The target is a DUF4258 domain-containing protein from Bacteroidales.

Target sequence: MLDSMKFIFSKHAEEQMLRRGLDKDQVLTVIQNPDEIIADDSEEVVIFQSVIKENEQLFLLRVFINRSKQPKRIVTLYKTTKIKKYYEGKI

Starting nanobody binder, numbered sequentially along the chain: QVKLEESGGGSVQTGGSLRLTCAASGRTPLNYNMGWFRQAPGKEREFVSGIQKVLGLTGYADSVKGRFTISRDNAKNTVDLQMNSLKPEDTAIYYCAAFRVNPTGGYDEDLAYWGQGTQVTVSS

Predicted starting complex, target first:
Amino acid sequence: MLDSMKFIFSKHAEEQMLRRGLDKDQVLTVIQNPDEIIADDSEEVVIFQSVIKENEQLFLLRVFINRSKQPKRIVTLYKTTKIKKYYEGKI
Amino acid sequence: QVKLEESGGGSVQTGGSLRLTCAASGRTPLNYNMGWFRQAPGKEREFVSGIQKVLGLTGYADSVKGRFTISRDNAKNTVDLQMNSLKPEDTAIYYCAAFRVNPTGGYDEDLAYWGQGTQVTVSS
Repeated sequence: MLDSMKFIFSKHAEEQMLRRGLDKDQVLTVIQNPDEIIADDSEEVVIFQSVIKENEQLFLLRVFINRSKQPKRIVTLYKTTKIKKYYEGKI
Repeated sequence: QVKLEESGGGSVQTGGSLRLTCAASGRTPLNYNMGWFRQAPGKEREFVSGIQKVLGLTGYADSVKGRFTISRDNAKNTVDLQMNSLKPEDTAIYYCAAFRVNPTGGYDEDLAYWGQGTQVTVSS
């Protein structure tokens, strides 16, 4: 339904993706179809997050996006097993 | 609770233009998109265009790409669909919607909010 937008991945975000075994398609899927978005109207950095399943384990993939610049910039990301700490939906 | 009100429908000749506006009252979750669906006589309702609230990602059905443009005005809480180069095949009832894309790329119809619809008629 939504077209892809061009995003700049920061060097830090790329390093985190390598360390955590994440590829760009996984990250873009969360951006296009987030389970939750955490944003204040005044904040430049917003969080798009989704529960993902890898090898029968559930993780929350959290993607931090600076929306104040064009193209928009993915500044950092991580996946965590501490899902209930950040996520309000049902698992 | 969200209420959606469409305006701007009408009749035009082939090649003409119309601009639809959807005014929203109330709030949706941030991961809801706003956009337009349409239903022609004897057909199922189909996606036309959508726009994401937070990042402004847009999407278009293949049949309307290059002819239709979706835009959002956050101050007025409205979403517009500029429809150019209209064809008889664009004749339908157009519905504003607030909807969530599901993981398969479709949408959750049961969780969507719908306007009442506005008729667009394109004559030869």

All structures and outcomes here are computed predictions, untested in the laboratory.

Does the binder edit Y107V, in CDR3, make the association less stable? No, it is predicted to become more stable. Valine touches target M1 as tyrosine did, and binder V101 gains a backbone hydrogen bond to target N33. A small aliphatic group seems sufficient beside the flexible methionine. Y107V is carried forward.

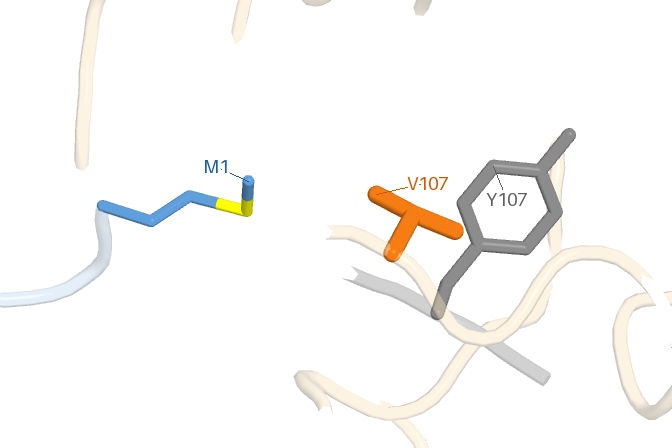
Y107V beside target M1, with the old side chain gray, the new one orange and target residues blue. Here and below, any dashes link polar atoms that lie close in one sampled model; only those that persist from model to model count as bonds in the text.

Is N102T, in CDR3, enhancing, neutral or detrimental for affinity? Neutral, by prediction. Both small polar side chains only graze target N33, so there is probably little to gain or lose. The edit is not kept.

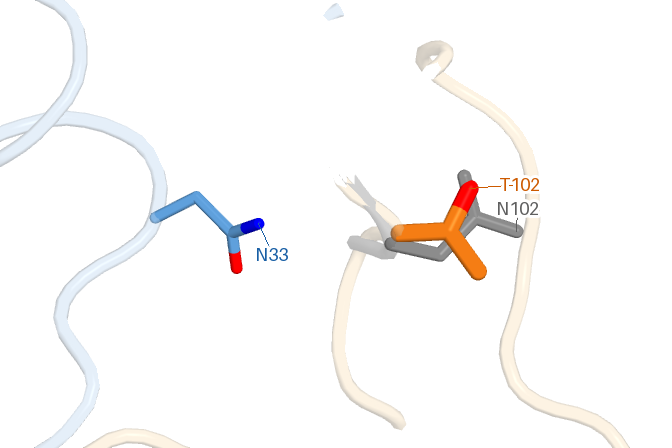
N102T beside target N33.

Which binds more tightly, the running best or a variant with N33E in CDR1 and T58R in CDR2? The running best, by a wide predicted margin. Binder residue 33 leaves target L2 and merely brushes Q32. Arginine at 58 preserves the backbone pairing with target D3 but loses threonine's hydrogen bonds to S4. Either edit could be responsible, and both are dropped.

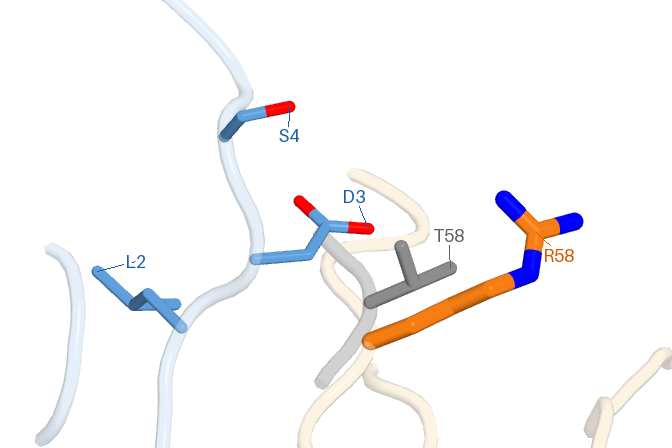
T58R with target L2, D3 and S4.

Does L57G, in CDR2, compromise binding relative to the running best? Yes, predicted binding weakens. Leucine lies against target L2, M5, F7 and Q32, whereas glycine hardly reaches L2 and M5. Removing the side chain probably uncovers this largely hydrophobic patch and may loosen the loop. Leucine stays.

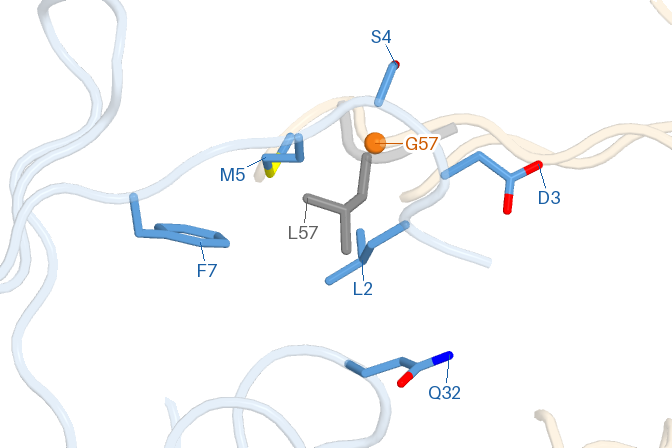
L57G with target L2, D3, S4, M5, F7 and Q32.

Does L55I, in CDR2, destabilize the association? No, modelled stability is about the same. Isoleucine loses target I65 but still meets F7, F48 and K72, suggesting that an equally large hydrophobic group can do much the same job. The running best is unchanged.

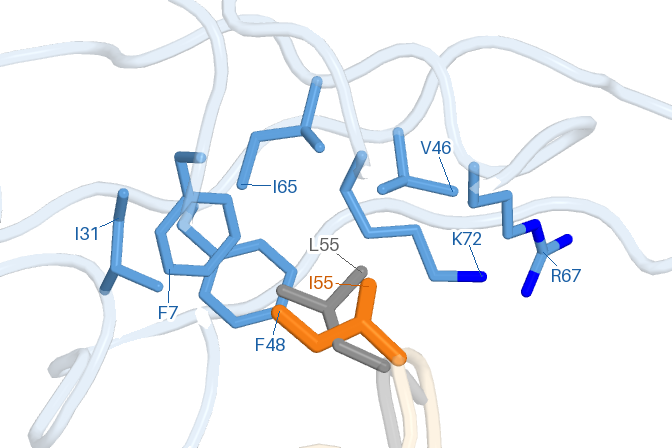
L55I among target F7, F48, I65 and K72.

How would you classify the effect of Q52I, in CDR2, on affinity? It is predicted to be detrimental. Glutamine touches target F48 and hydrogen-bonds to the backbone of I31. Isoleucine adds nonpolar contact with target L2 and M5 but cannot make that bond, and binder T58 loses its backbone pairing with target D3. These losses may outweigh the contacts gained here and elsewhere, and glutamine stays.

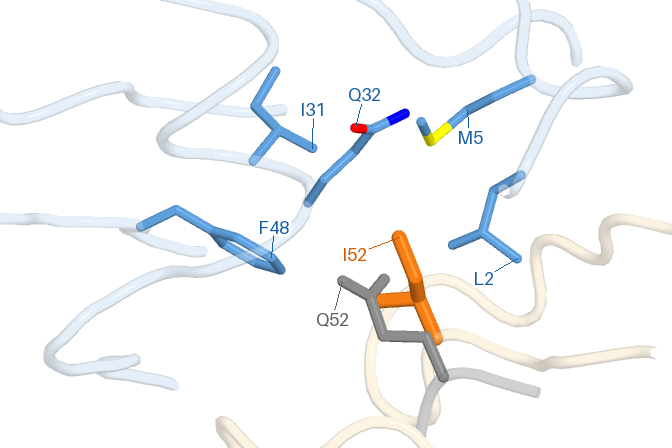
Q52I with target L2, M5, I31 and F48.

Compare the running best with a variant carrying V54M and G59A in CDR2: which binds more tightly? The running best is predicted to bind far more tightly. Methionine retains valine's contacts with target I37, V46 and F48 and also reaches E43 and R67, while alanine settles against target M1. These contacts do not explain the large loss. Neither edit is kept.

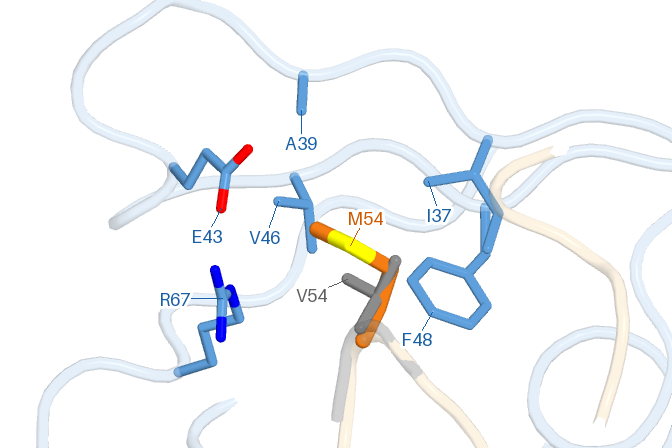
V54M with target I37, E43, V46, F48 and R67.

Do N33L in CDR1 and V101P in CDR3 compromise binding? No, together they are a predicted improvement. Binder residue 33 still touches target L2, now with a matching hydrophobic side chain. Proline keeps the contact with target M1 and the backbone hydrogen bond to target N33, and may stiffen the loop. Elsewhere, binder K65 gains a salt bridge to target D3, and binder V54 and R100 gain hydrogen bonds to target R67 and N33, respectively. This trial cannot divide the credit, and both edits are carried forward.

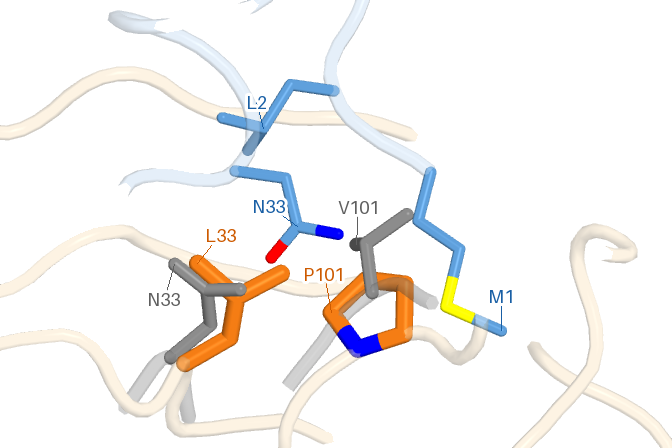
Binder edits V101P and N33L with target M1, L2 and N33.

Do L55A in CDR2 and V107P in CDR3 make the association less stable? Yes, it is predicted to be far less stable, and the binder can no longer be placed reliably. Alanine is probably too short to replace leucine against target F7, F48, I65 and K72, while proline might distort the loop beside target M1. Without a dependable structure, both ideas remain tentative. The edits are dropped.

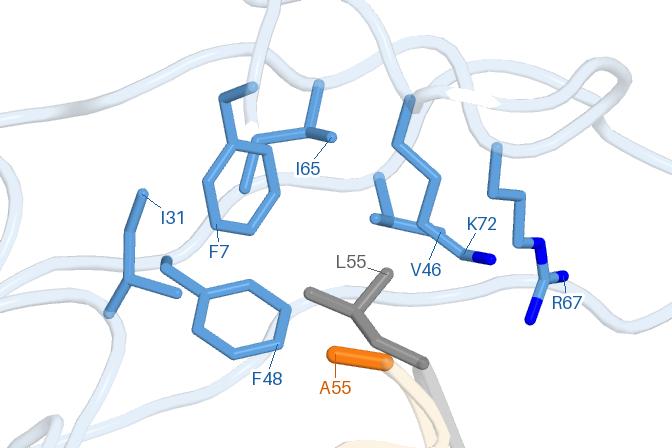
L55A laid onto the earlier design's pose, with target F7, F48, I65 and K72.

Would you call L30T, in CDR1, enhancing, neutral or detrimental? Its computed effect is neutral. Threonine rests against target I37 just as leucine does, so this contact apparently tolerates a smaller, more polar group. The running best keeps leucine.

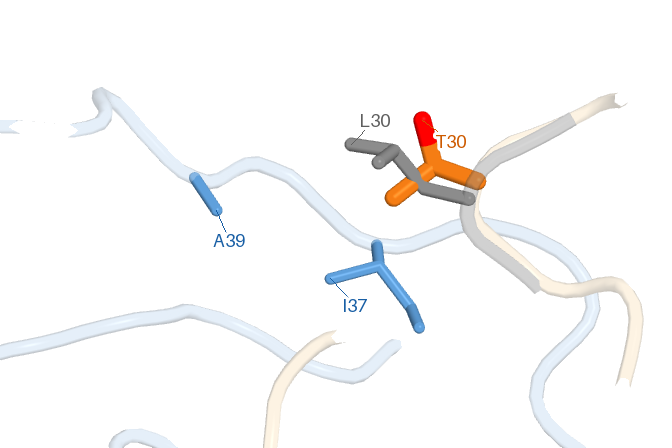
L30T beside target I37 and A39.

Which holds the target more tightly, the running best or a variant with Q52F and V54F in CDR2 and F99M in CDR3? Predictions strongly favor the running best, and give the variant no trustworthy binding geometry. In the running best, binder Q52 and V54 both touch target F48, and binder F99 touches target M1. New rings so close together could crowd CDR2, but no single edit can be blamed. None is kept.

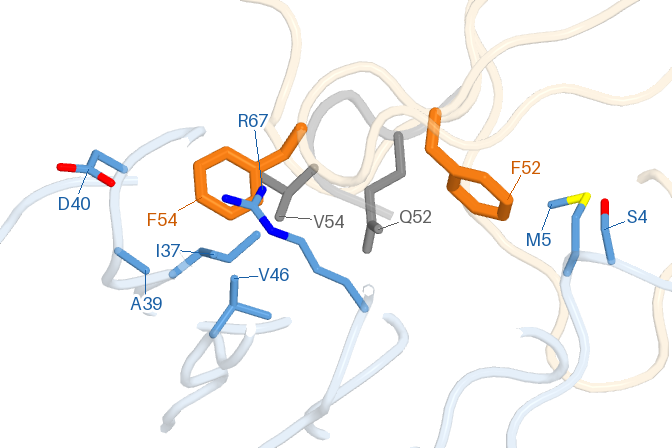
V54F and Q52F with target residues including M5, I37, V46 and R67.

Does combining L30I in CDR1 with V54F and L57F in CDR2 compromise binding? Yes, predicted binding falls sharply. Residue 30 still touches target I37. The ring at 54 meets target I37 and A39 but loses V46, F48 and the backbone hydrogen bond to R67, while the ring at 57 trades target L2 for K72. Aromatic groups may fit this surface less well than the aliphatic ones they replace. All three edits are discarded.

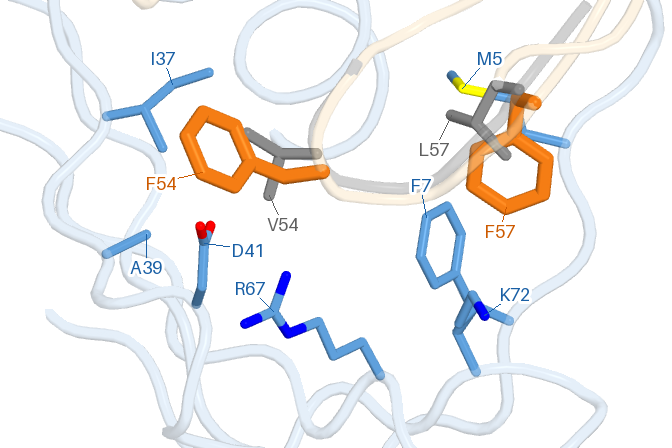
V54F and L57F with target M5, F7, I37, A39, R67 and K72.

Does the CDR1 reversion L33N make the association less stable? Yes, modelled stability drops greatly. Leucine lies against target L2, whereas asparagine finds no lasting partner. Binder F37 also loses target M1, binder V54 its hydrogen bond to target R67, and binder K65 its salt bridge to target D3. This lone edit shows that leucine matters when binder P101 is present, perhaps by holding the target's N-terminus in place. Leucine stays.

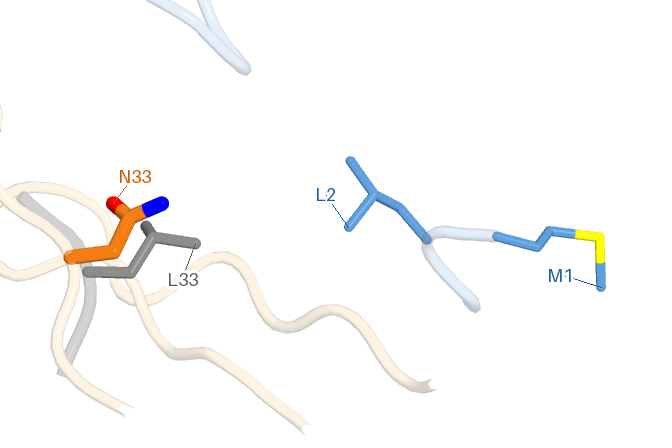
L33N beside target M1 and L2.

How should the effect of E109P, in CDR3, on affinity be classified? As neutral, according to the prediction. Neither residue keeps in contact with the target, and the loop seems to tolerate both the lost charge and the restricted backbone. The edit is not adopted.

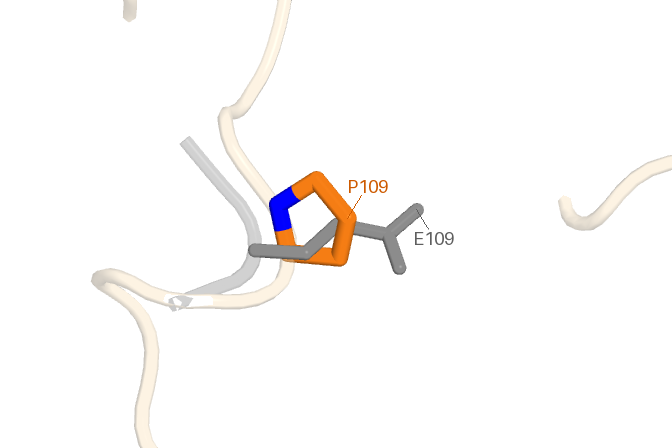
E109P, with no target residue close enough to draw.

Compare the running best with a variant bearing L30R and N31T in CDR1 and L55M in CDR2: which binds more tightly? The running best is expected to. Arginine adds hydrogen bonds to the target backbone at I37 and A39, and methionine keeps leucine's partners while adding target V46. Threonine, however, loses asparagine's hydrogen bonds to the backbone of target P34 and D35. That is a plausible cost, though the edits are not separated. None is kept.

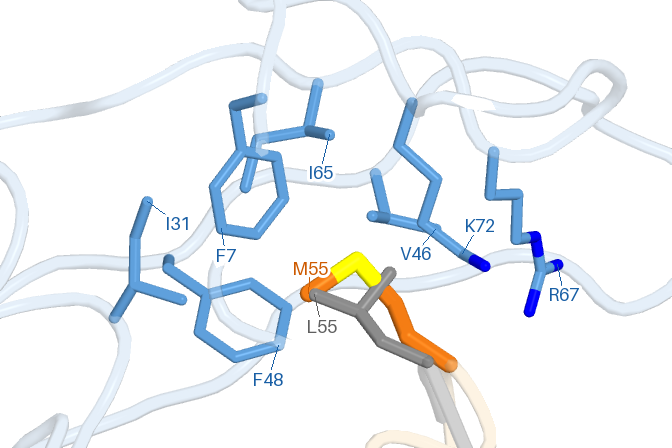
L55M among target F7, V46, F48, I65 and K72.

Do T28I in CDR1, K53R in CDR2 and P103T in CDR3 compromise binding? No, they improve predicted binding. None of these positions touches the target consistently, before or after. Binder Q52 gains contact with target L2 and binder P101 with target N33, while binder Q52 and R100 lose hydrogen bonds to the backbone of target I31 and N33, respectively. The contacts offer no clear explanation, and the effect may be indirect. All three edits are carried forward.

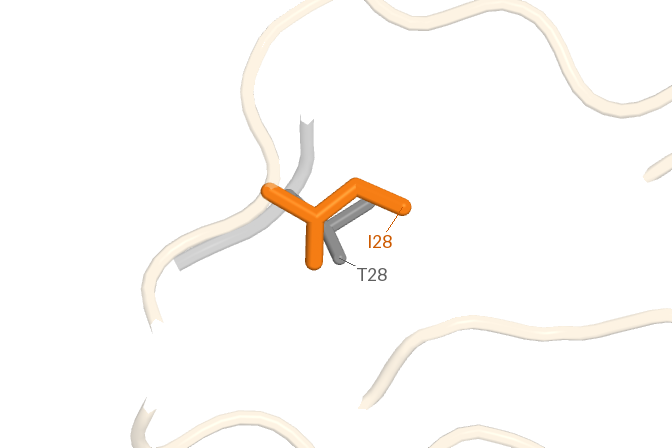
T28I, with no target residue near enough to show.

Does L55V, in CDR2, lower the stability of the complex? Yes, it is predicted to be less stable. Leucine reaches target F7, F48, I65, R67 and K72, and its backbone hydrogen-bonds to K72. Valine retains only target F48. Since isoleucine is tolerated in an earlier trial, shorter reach is a likelier cause than branching near the backbone. Leucine stays.

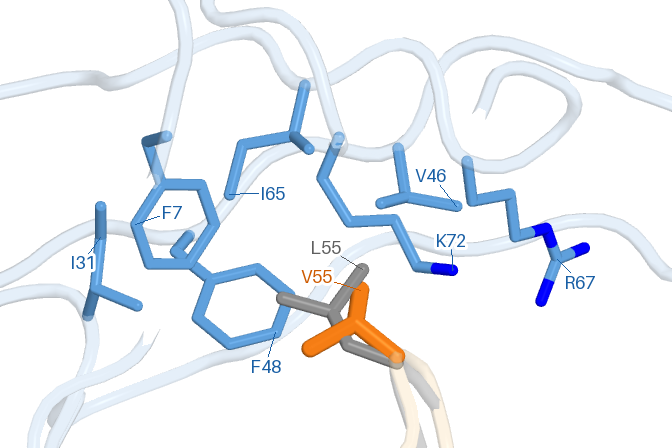
L55V among target F7, F48, I65, R67 and K72.

Is G59D in CDR2, together with G105L in CDR3, enhancing, neutral or detrimental? Detrimental to predicted affinity. Aspartate meets target M1 and L2 more fully than glycine and hydrogen-bonds to the M1 backbone, while residue 105 loses its faint contact with M1. Binder F37 and F99 also lose target M1, and the salt bridge from binder K65 to target D3 breaks, suggesting a displaced N-terminus. Both edits are dropped.

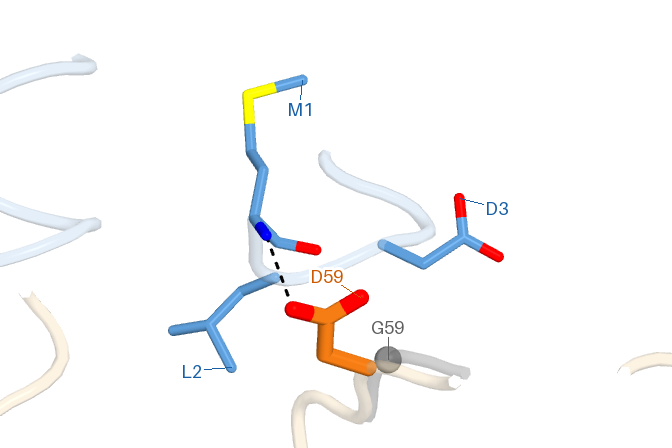
G59D with target M1, L2 and D3.

Which binds more tightly, the running best or a variant with Q52E in CDR2 and R100Y in CDR3? The running best, by prediction. Glutamate keeps glutamine's contacts with target L2 and F48, but puts a charge beside nonpolar groups. Tyrosine still engages target N33 but gives up arginine's salt bridge to D35 and hydrogen bond to the P34 backbone. Either change could be costly, and neither is kept.

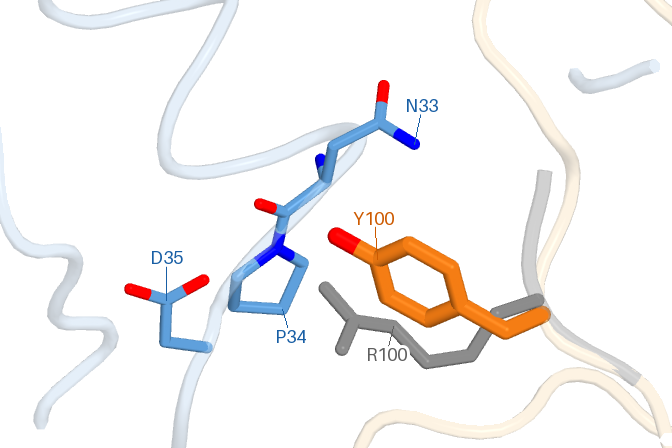
R100Y with target N33, P34 and D35.

The best design overall carries T28I, N33L, K53R, V101P, P103T and Y107V. It is predicted to bind far better than the starting nanobody, and its interface is modelled with confidence.

Final sequence: QVKLEESGGGSVQTGGSLRLTCAASGRIPLNYLMGWFRQAPGKEREFVSGIQRVLGLTGYADSVKGRFTISRDNAKNTVDLQMNSLKPEDTAIYYCAAFRPNTTGGVDEDLAYWGQGTQVTVSS

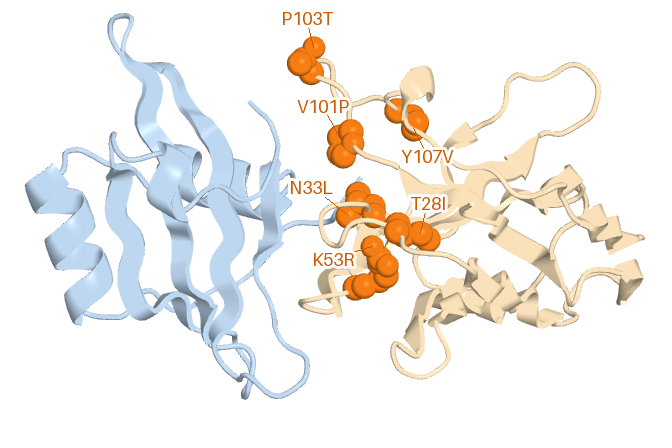
The whole final complex, with the target pale blue, the binder pale orange and side chains that differ from the start as orange spheres.

Against this target, the predictions favor aliphatic CDR2 side chains sized to fit its hydrophobic surface. Valine at binder position 54 covers target I37, V46 and F48. Leucine at 55 spans target F7, F48 and I65, with isoleucine a tolerated substitute, and leucine at 57 covers target L2, M5 and F7. At the target's N-terminus, they favor leucine at binder 33 against L2, binder F37, F47 and F99 around M1, and a small valine over tyrosine at binder 107.

The favored polar contacts surround these patches. Binder N31 hydrogen-bonds to the backbone of target P34 and D35, binder R100 pairs with target D35, and binder T58 and K65 hold target D3 through backbone pairing and a salt bridge. Glutamine remains the preferred residue at binder 52, while positions 30, 102 and 109 tolerate the single edits tried.

The predictions argue against shortening binder 55 or 57, returning 33 to asparagine, or placing isoleucine at 52. Less certainly, because those edits come in combinations, they disfavor bulkier residues at 54, replacing glycine at 59, and giving up the polar side chains at 31, 58 and 100. Extra contacts alone do not ensure better predicted binding.